# Antibody substitutions against a GIY-YIG domain protein

An arginine in a surface loop of the target lies among aromatic side chains of the starting antibody Fv. The target is a GIY-YIG domain-containing protein from the Parcubacteria group. All structures are computed, and each outcome comes from comparing modelled interfaces rather than from measurement.

Target sequence: MIYYVYVLKSERDGKRYIGITKNVNVRLKDHNRGKVRSTYKRQPLKLLYQEEYATTGEAKNRERYLKSGAGREWLDRRSIK

Starting antibody: VH: QVQLVQSGAEVKKPGSSVKVSCKASGGTFNYFYFSWVRQAPGQGLEWMGWIGPADGDTNYAQKFQGRVIITADESSNTAYMELNSLKSEDTAVYYCAKEDDGTIPDDPNDPGNAFDIWGQGTMVTVSS VL: DIVLTQTPLSLPVSLGDQASISCRSSQSLVDSDGKYQFHWYLQKPGQSPKLLIYKVSNRASGVPDRFSGSGSGTDFTLKISRVEAEDLGVYFCSQIGDGFTVTFGAGTKLELK

Here is the predicted structure of the unmutated complex.
């Protein structure tokens, strides 16, 4: 019932990755095992930030926002980098 | 709804090249991965490679390494597959297919890396 | 390199029959957390392939519940409880390997006797 929107930092390229999961610890391991296509060349990755949501719809809306220009500014302003 | 519309059929001579286009409508082009899959007459499906349009990253099946070039153009929402040095055994229907970048693990409604939308196919005939 | 072996390659049926299609992998397909990127596609005559079953057992949108998928490790099965005319065509299994490469089985043609 709980969905997490999470933000990672790639230590290889210094850029963020934003995703959704039910288990952040397991998903971070997936990223660092090369099981995620958008990050398999970007390892290692570390967790910067996460938020909880009750529904996939809420989580997807937030993920979309954080991937937008306004979301990038929101993250930068809070030093989530 | 996402749709993939491919370019029309082509007849080519051995030794030439073909470039097939796949135009996406709906969704957000940079949030997809696109694959090219071919099917020779009466045969099965053969994966050729994928592209991620956001960063231009590609990976090709070993069989096609050195002969296939997959590209994408965000401004036109179009992926392309170019196959060089054509032979008669390259006669096939060429499909583009897409998957979403943002999978949600453990969500039964998330198709993961499955090809959930396919183009209509492009017949490429290689003959003298 | 992972090889998917489908059996049978041709499956003649009468309408109303139960049908069972096997796909066997040359290596275990277990992902982290015991999950699989293993899928089934149906290609009806003259059409593009369409996603039928994803992640072993999940029906794609619009797929009737007479279709079911199961399996683990190296052995995967697609079942059709009561074959209808619209089910005829070629069924392909697929998996996602390292570098997100894709392998297809050779296909199983479901056809009328």
């Amino acid at each position: 019932m709980i969905y997490y929107v999470y933000v990672l930092k790639s230590e290889r390229d210094g850029k963020r990755y934003i995703g959704i999961t039910k288990n952040v610890n397991v998903r971070l391991k997936d990223h660092n095992r090369g099981k995620v296509r958008s990050t398999y060349k970007r390892q290692p990755l570390k967790l910067l930030y996460q938020e909880e949501y009750a529904t996939t719809g809420e989580a997807k809306n937030r993920e979309r926002y954080l991937k937008s220009g306004a979301g990038r500014e929101w993250l930068d302003r809070r030093s989530i980098k | 709804q996402v749709q993939l519309v491919q370019s029309g059929a082509e007849v080519k001579k051995p030794g030439s090249s073909v470039k097939v286009s796949c135009k996406a409508s709906g969704g957000t082009f940079n949030y997809f991965y696109f694959s090219w899959v071919r099917q020779a007459p009466g045969q099965g499906l053969e994966w050729m490679g994928w592209i991620g349009p956001a960063d231009g990253d590609t990976n090709y099946a070993q069989k096609f390494q050195g002969r296939v070039i997959i590209t994408a153009d965000e401004s036109s929402n179009t992926a392309y597959m170019e196959l060089n040095s054509l032979k008669s055994e390259d006669t096939a229907v060429y499909y583009c297919a897409k998957e979403d970048d943002g999978t949600i693990p453990d969500d039964p409604n998330d198709p993961g890396n499955a090809f959930d939308i396919w183009g209509q196919g492009t017949m490429v005939t290689v003959s003298s | 390199d992972i090889v998917l072996t489908q059996t049978p390659l041709s499956l003649p049926v009468s309408l109303g029959d139960q049908a069972s299609i096997s796909c066997r992998s040359s290596q275990s397909l277990v992902d982290s957390d015991g999950k699989y990127q293993f899928h089934w596609y149906l290609q009806k005559p003259g059409q593009s392939p369409k996603l039928l079953i994803y992640k072993v057992s999940n029906r794609a949108s619009g797929v009737p519940d007479r279709f079911s998928g199961s399996g683990s490790g190296t052995d995967f099965t697609l079942k059709i409880s009561r074959v209808e005319a619209e089910d005829l065509g070629v069924y392909f299994c697929s998996q996602i390997g390292d570098g997100f490469t894709v392998t297809f089985g050779a296909g199983t043609k479901l056809e009328l006797k």

H: and L: mark heavy- and light-chain residues, numbered sequentially along each chain; unprefixed residues are the target's. The arginine, R37, touches H:Y33, H:W50 and L:F100 and forms a salt bridge with H:E99. Each mutant is compared with the parent sequence, the best design so far.

## 1. H:D101E and L:D33F

H:D101 in CDR-H3 grazes S38, while L:D33 in CDR-L1 rests on V26, near the like-charged D30. What follows from D to E at position H:101 and D to F at position L:33?

Prediction: The modelled interface improves greatly, and this mutant becomes the parent sequence. L:F33 lies against V26 and R27 in a target helix, while H:E101 only brushes Y17, S38 and K67. Replacing a repelled carboxylate with a ring that covers nonpolar surface plausibly helps, though either substitution could contribute.

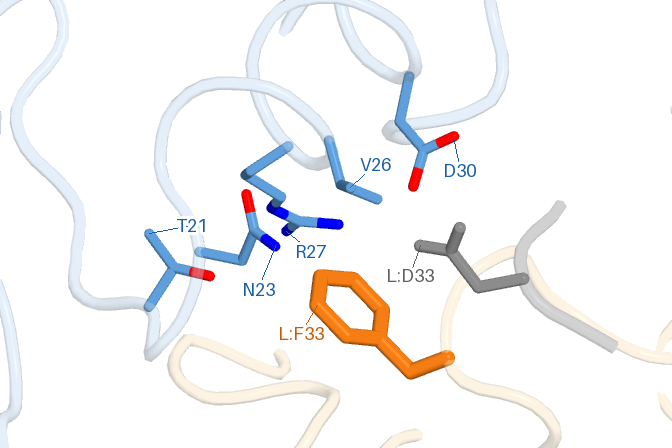
D to F at position L:33, with the old side chain gray, the new one orange, and target residues including V26, R27 and D30 blue. These views use one predicted model apiece and draw its polar contacts as dashes; the description keeps to bonds found in a majority of the models.

## 2. H:Y33W, H:E101Q, H:I104Y and L:D98Q

H:Y33 contacts R37, and H:I104 contacts I20, T56 and K60; H:E101 and L:D98 touch the target only lightly. What is the effect of Y to W at position H:33, E to Q at H:101, I to Y at H:104 and D to Q at L:98?

Prediction: This mutant is a poorer predicted binder. H:W33 adds S38 and H:Y104 spreads over Y3, I20, T21, K22 and T56, while neither glutamine gains a firm contact. H:D106 loses its backbone hydrogen bond to K22. The larger rings may disturb the fit, but no substitution can be singled out.

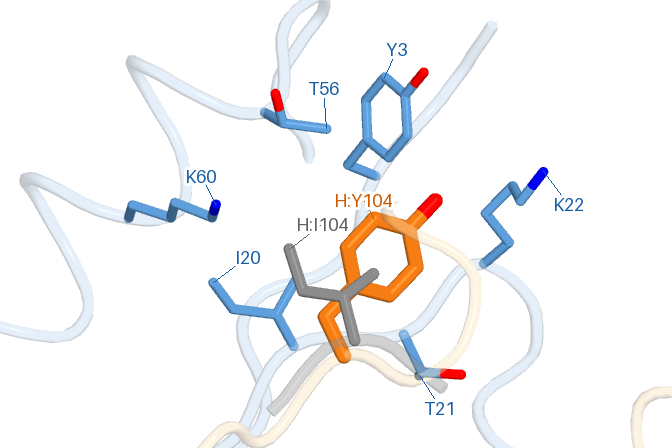
I to Y at position H:104, with Y3, I20, T21, K22, T56 and K60.

## 3. H:E99S

H:E99 in CDR-H3 pairs with the positive charge of R37. How does E to S at position H:99 fare?

Prediction: By the model, the mutant is less likely to bind. Serine hydrogen-bonds to R37 but cannot form a salt bridge, which probably costs something in this parent sequence.

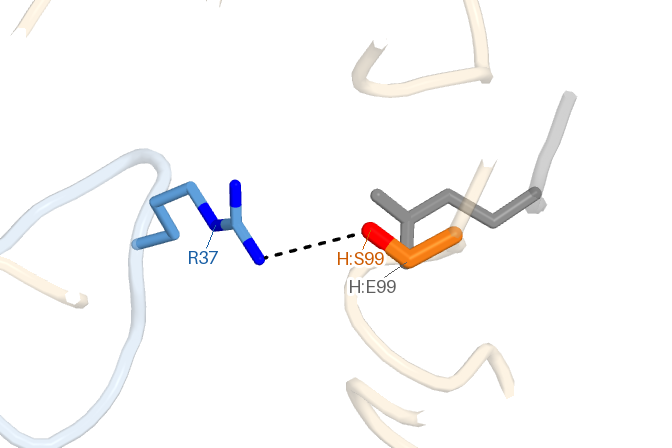
E to S at position H:99, with R37.

## 4. H:I104L

H:I104 in CDR-H3 spans I20 in a strand and T56 and K60 beyond it. What does I to L at position H:104 do?

Prediction: The modelled interface deteriorates. Leucine keeps I20 and gains T21 but leaves T56 and K60, and H:Y31 loses K67. The side chains are equal in size, so their different branching may matter in this setting.

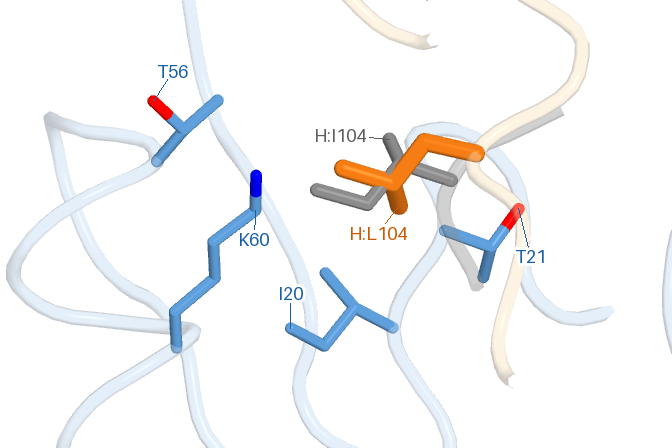
I to L at position H:104, with I20, T21, T56 and K60.

## 5. H:E99S and H:I104L

The parent sequence still has H:E99 paired with R37 and H:I104 against I20, T56 and K60. What happens when E to S at position H:99 accompanies I to L at H:104?

Prediction: The combination is a poorer predicted binder. Serine hydrogen-bonds to R37, and leucine meets Y3, I20 and T56. H:P105 loses R27 and H:D106 its backbone bond to K22, suggesting that CDR-H3 sits less well.

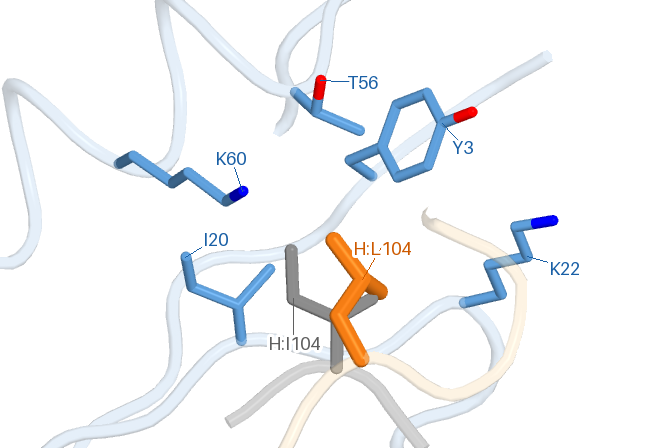
I to L at position H:104, with Y3, I20, K22, T56 and K60.

## 6. H:Y31Q and H:I104L

H:Y31 in CDR-H1 leans on R64 and K67, and H:I104 on I20, T56 and K60. How does the interface respond to Y to Q at position H:31 with I to L at H:104?

Prediction: It deteriorates sharply in the model. Glutamine makes no lasting contact, leucine touches Y3, I20, T21 and T56, and the H:D106 backbone bond to K22 disappears. Since leucine alone costs less, losing the ring probably adds to the damage here.

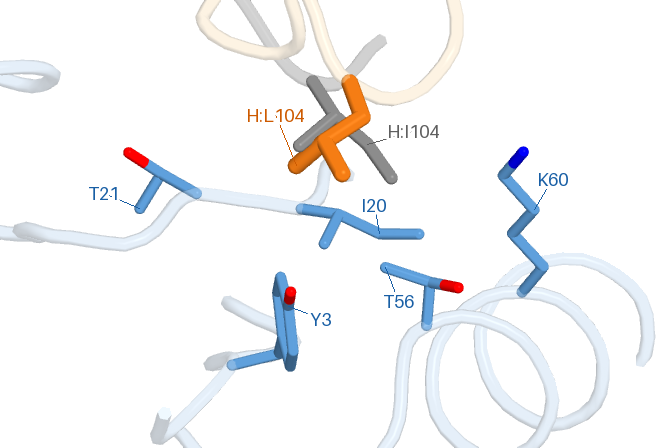
I to L at position H:104, with Y3, I20, T21, T56 and K60.

## 7. H:I104F and L:S32K

H:I104 sits against I20, T56 and K60, and L:S32 in CDR-L1 hydrogen-bonds to D30. What comes of I to F at position H:104 and S to K at L:32?

Prediction: The mutant is much less likely to bind, by the model, and the antibody shifts on the target. H:F104 meets Y3, I20, T21 and K22. Lysine forms no salt bridge with D30 and merely skims the like-charged R33. Either bulkier side chain could be responsible.

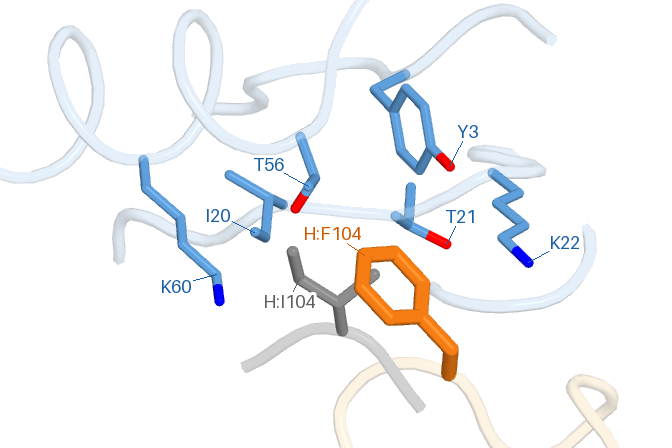
I to F at position H:104, with Y3, I20, T21, K22, T56 and K60.

## 8. H:D106I

H:D106 in CDR-H3 lies against K22, with hydrogen bonds involving the backbone of each residue. What results from D to I at position H:106?

Prediction: The result is a far poorer predicted binder. Isoleucine still touches K22, but the hydrogen bonds vanish. This target loop appears to need a polar partner, and isoleucine's side chain cannot accept a hydrogen bond.

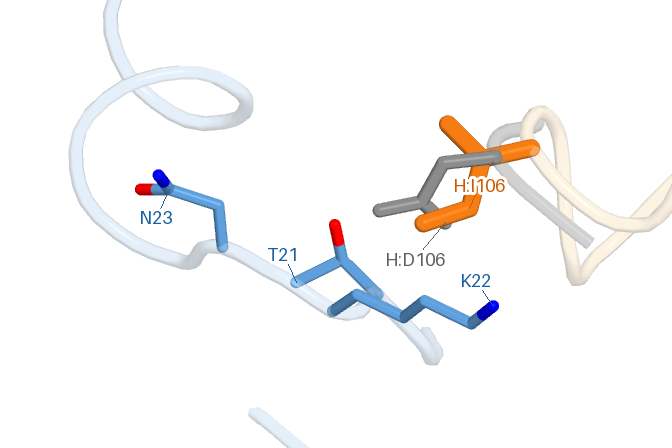
D to I at position H:106, with T21, K22 and N23.

## 9. H:Y31Q, H:E99S, H:N113Q and L:L29Q

H:Y31 contacts R64 and K67, H:E99 pairs with R37, H:N113 grazes R37, and L:L29 has no stable contact. What follows from Y to Q at position H:31, E to S at H:99, N to Q at H:113 and L to Q at L:29?

Prediction: The modelled interface improves, and all four substitutions enter the parent sequence. H:Q31 leaves the target, H:S99 hydrogen-bonds to R37, and H:Q113 brushes K35 and R37. L:Q29 hydrogen-bonds to K35, and the L:S32 backbone to D30. Better anchoring of CDR-L1 may outweigh the lost ring and salt bridge, though no substitution is isolated.

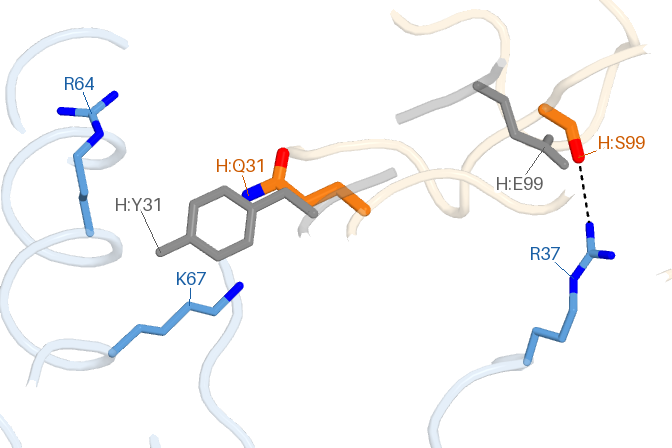
Y to Q at position H:31 and E to S at H:99, with R37, R64 and K67.

## 10. H:E101S

H:E101 now rests against V36 in the target's arginine loop. How does E to S at position H:101 fare?

Prediction: Binding becomes far less likely, by the model. Serine only skims S38, and the bonds from L:Q29 to K35 and from the L:S32 backbone to D30 are lost. Glutamate's reach and charge may steady the antibody against this basic loop.

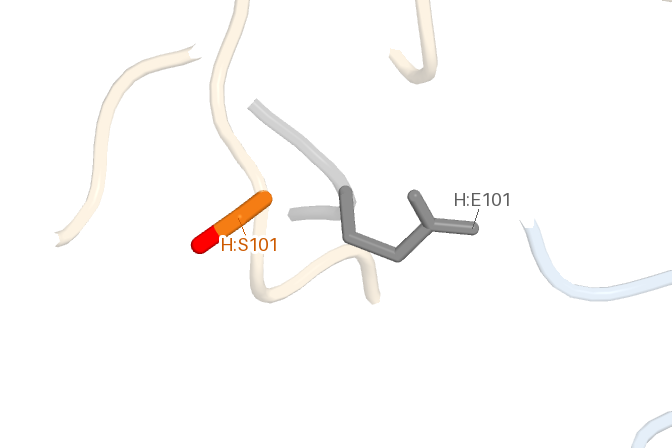
E to S at position H:101, with the parent overlaid on the mutant's pose and no target residue near enough to draw.

## 11. L:S32M

L:S32 hydrogen-bonds to D30 and R33, and its backbone also bonds to D30. What does S to M at position L:32 do?

Prediction: This mutant is a poorer predicted binder. Methionine keeps the backbone bond and lies along K29, D30 and R33, but loses the side-chain hydrogen bonds. A small hydroxyl seems to suit this charged helix face better than a long nonpolar chain.

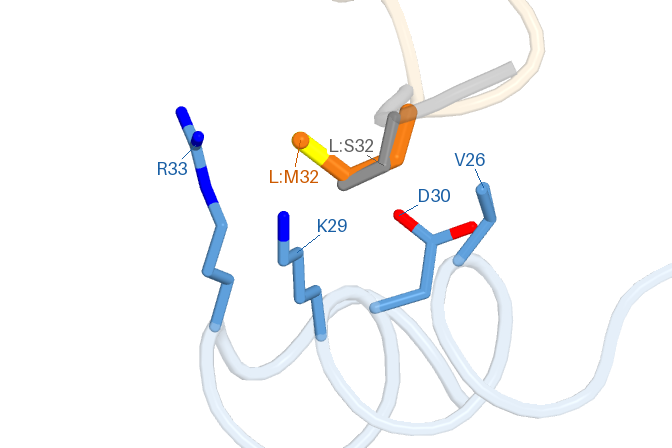
S to M at position L:32, with V26, K29, D30 and R33.

## 12. L:F33N

L:F33 covers N23, V26 and R27. What is the effect of F to N at position L:33?

Prediction: The modelled interface deteriorates greatly. Asparagine finds no lasting contact, and L:Q29 loses K35. Made alone, this substitution suggests that the ring's nonpolar surface matters, beyond simply avoiding a negative charge near D30.

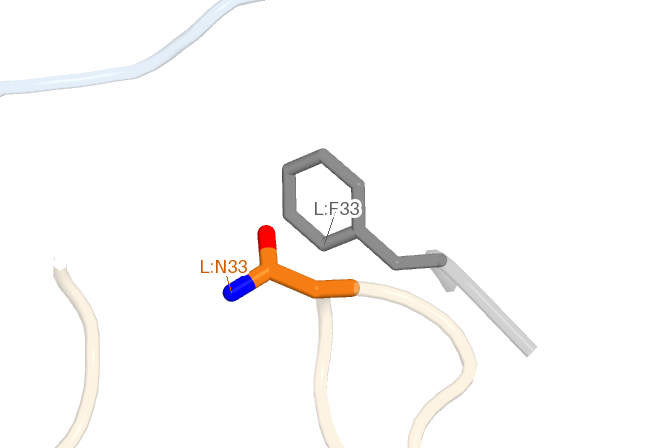
F to N at position L:33, with the parent superimposed on the mutant's pose and no target residue within drawing range.

## 13. H:Y33F, H:D57S, H:T103I and L:F33Y

H:Y33 contacts R37, H:D57 in CDR-H2 forms a salt bridge with K41, H:T103 grazes I20, and L:F33 covers N23, V26 and R27. What comes of Y to F at position H:33, D to S at H:57, T to I at H:103 and F to Y at L:33?

Prediction: A much poorer predicted binder results. H:F33 adds S38 and H:I103 settles against I20, but H:S57 touches K41 without a salt bridge. L:Y33 trades the helix contacts for a hydrogen bond to T21. Either loss could contribute.

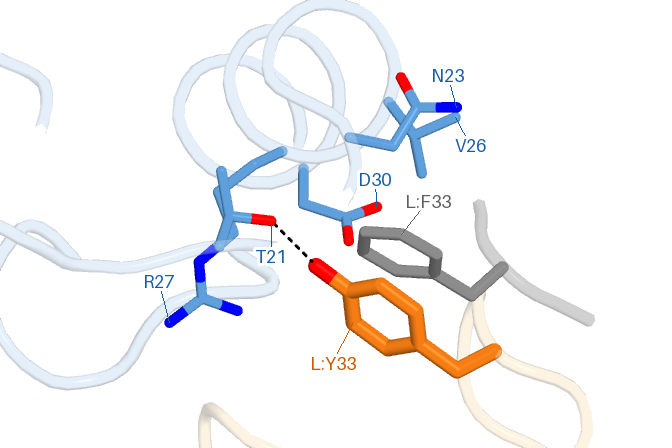
F to Y at position L:33, with T21, N23, V26, R27 and D30.

## 14. H:D57S, H:Q113I, L:V30L and L:F33D

H:D57 pairs with K41, H:Q113 brushes K35 and R37, the L:V30 backbone bonds to R33, and L:F33 covers N23, V26 and R27. What follows from D to S at position H:57, Q to I at H:113, V to L at L:30 and F to D at L:33?

Prediction: The model makes binding much less likely, and the antibody changes position. H:I113 meets R37, but the other new residues have no stable contact. Losing the ring is a plausible cause, as with asparagine, though the other substitutions may share the blame.

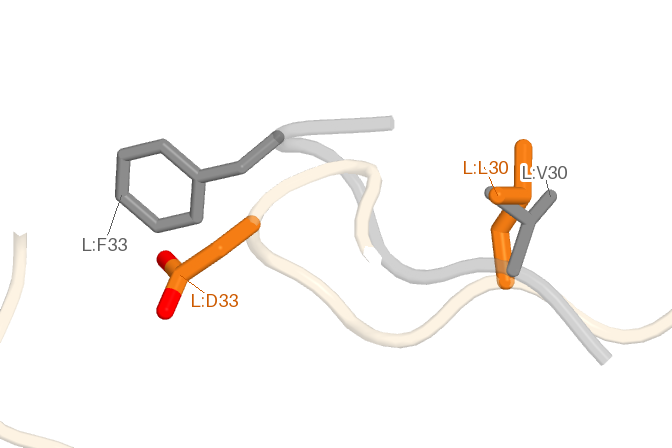
F to D at position L:33 and V to L at L:30, with the parent overlaid on the mutant's pose and no target residue close enough to show.

## 15. H:I104L

In the current parent sequence, H:I104 touches Y3 and I20. What does I to L at position H:104 do here?

Prediction: The mutant is a better predicted binder and becomes the parent sequence. Leucine lies against I20 and T21, just as in mutant 4, where the modelled interface deteriorates. Here isoleucine has no hold on T56 or K60 to give up, which may explain the reversal, but the contacts do not fully account for the gain.

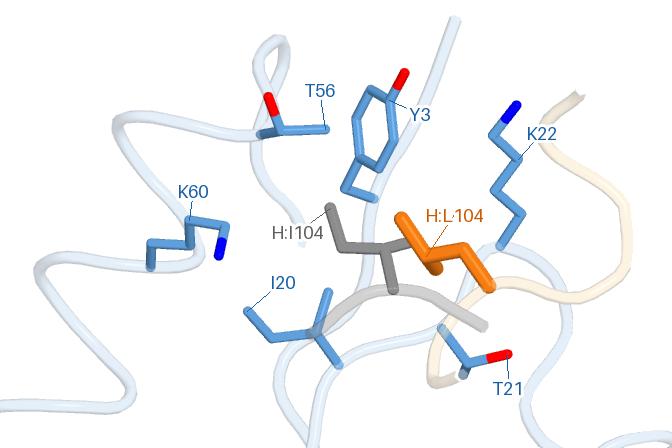
I to L at position H:104, with Y3, I20, T21, K22, T56 and K60.

## What the target wants from a binder

Mutant 15 is the best design overall, a far better predicted binder than the start, with a confidently modelled interface. It carries H:Q31, H:S99, H:E101, H:L104, H:Q113, L:Q29 and L:F33.

Final antibody: VH: QVQLVQSGAEVKKPGSSVKVSCKASGGTFNQFYFSWVRQAPGQGLEWMGWIGPADGDTNYAQKFQGRVIITADESSNTAYMELNSLKSEDTAVYYCAKSDEGTLPDDPNDPGQAFDIWGQGTMVTVSS VL: DIVLTQTPLSLPVSLGDQASISCRSSQSQVDSFGKYQFHWYLQKPGQSPKLLIYKVSNRASGVPDRFSGSGSGTDFTLKISRVEAEDLGVYFCSQIGDGFTVTFGAGTKLELK

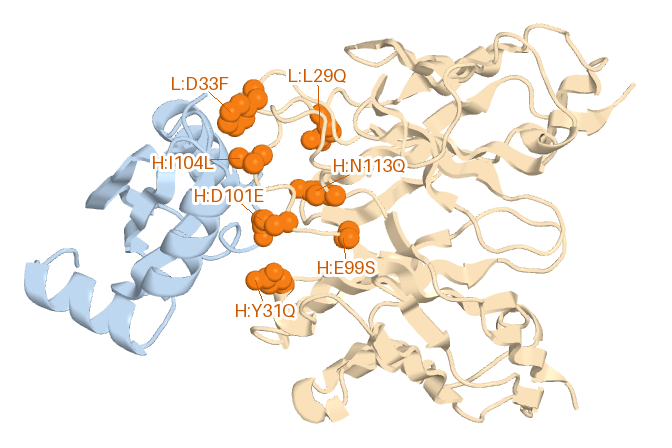
The final complex, with the target pale blue, the antibody pale orange and side chains that differ from the start as orange spheres.

On the target helix, the predictions favor phenylalanine at L:33 against V26 and R27, beside a small hydrogen-bonding serine at L:32 for D30 and R33.

At the arginine loop, they favor glutamate at H:101, which in the final model hydrogen-bonds to S38 and the R37 backbone. The rings of H:Y33, H:W50 and L:F100 still flank R37, L:Q29 bonds to K35, and H:D57 pairs with K41, though none is tested alone. Near the strand, they favor an aliphatic residue at H:104 against I20 and aspartate at H:106 beside K22.

The predictions argue against small polar residues at L:33, long side chains at L:32, serine at H:101 and a hydrophobic replacement at H:106. Rings at H:104 appear only in poorer mutants, always with other substitutions. The preferred residues at H:31, H:99 and H:104 seem to depend on the rest of the sequence, so each is best judged again when the parent sequence changes.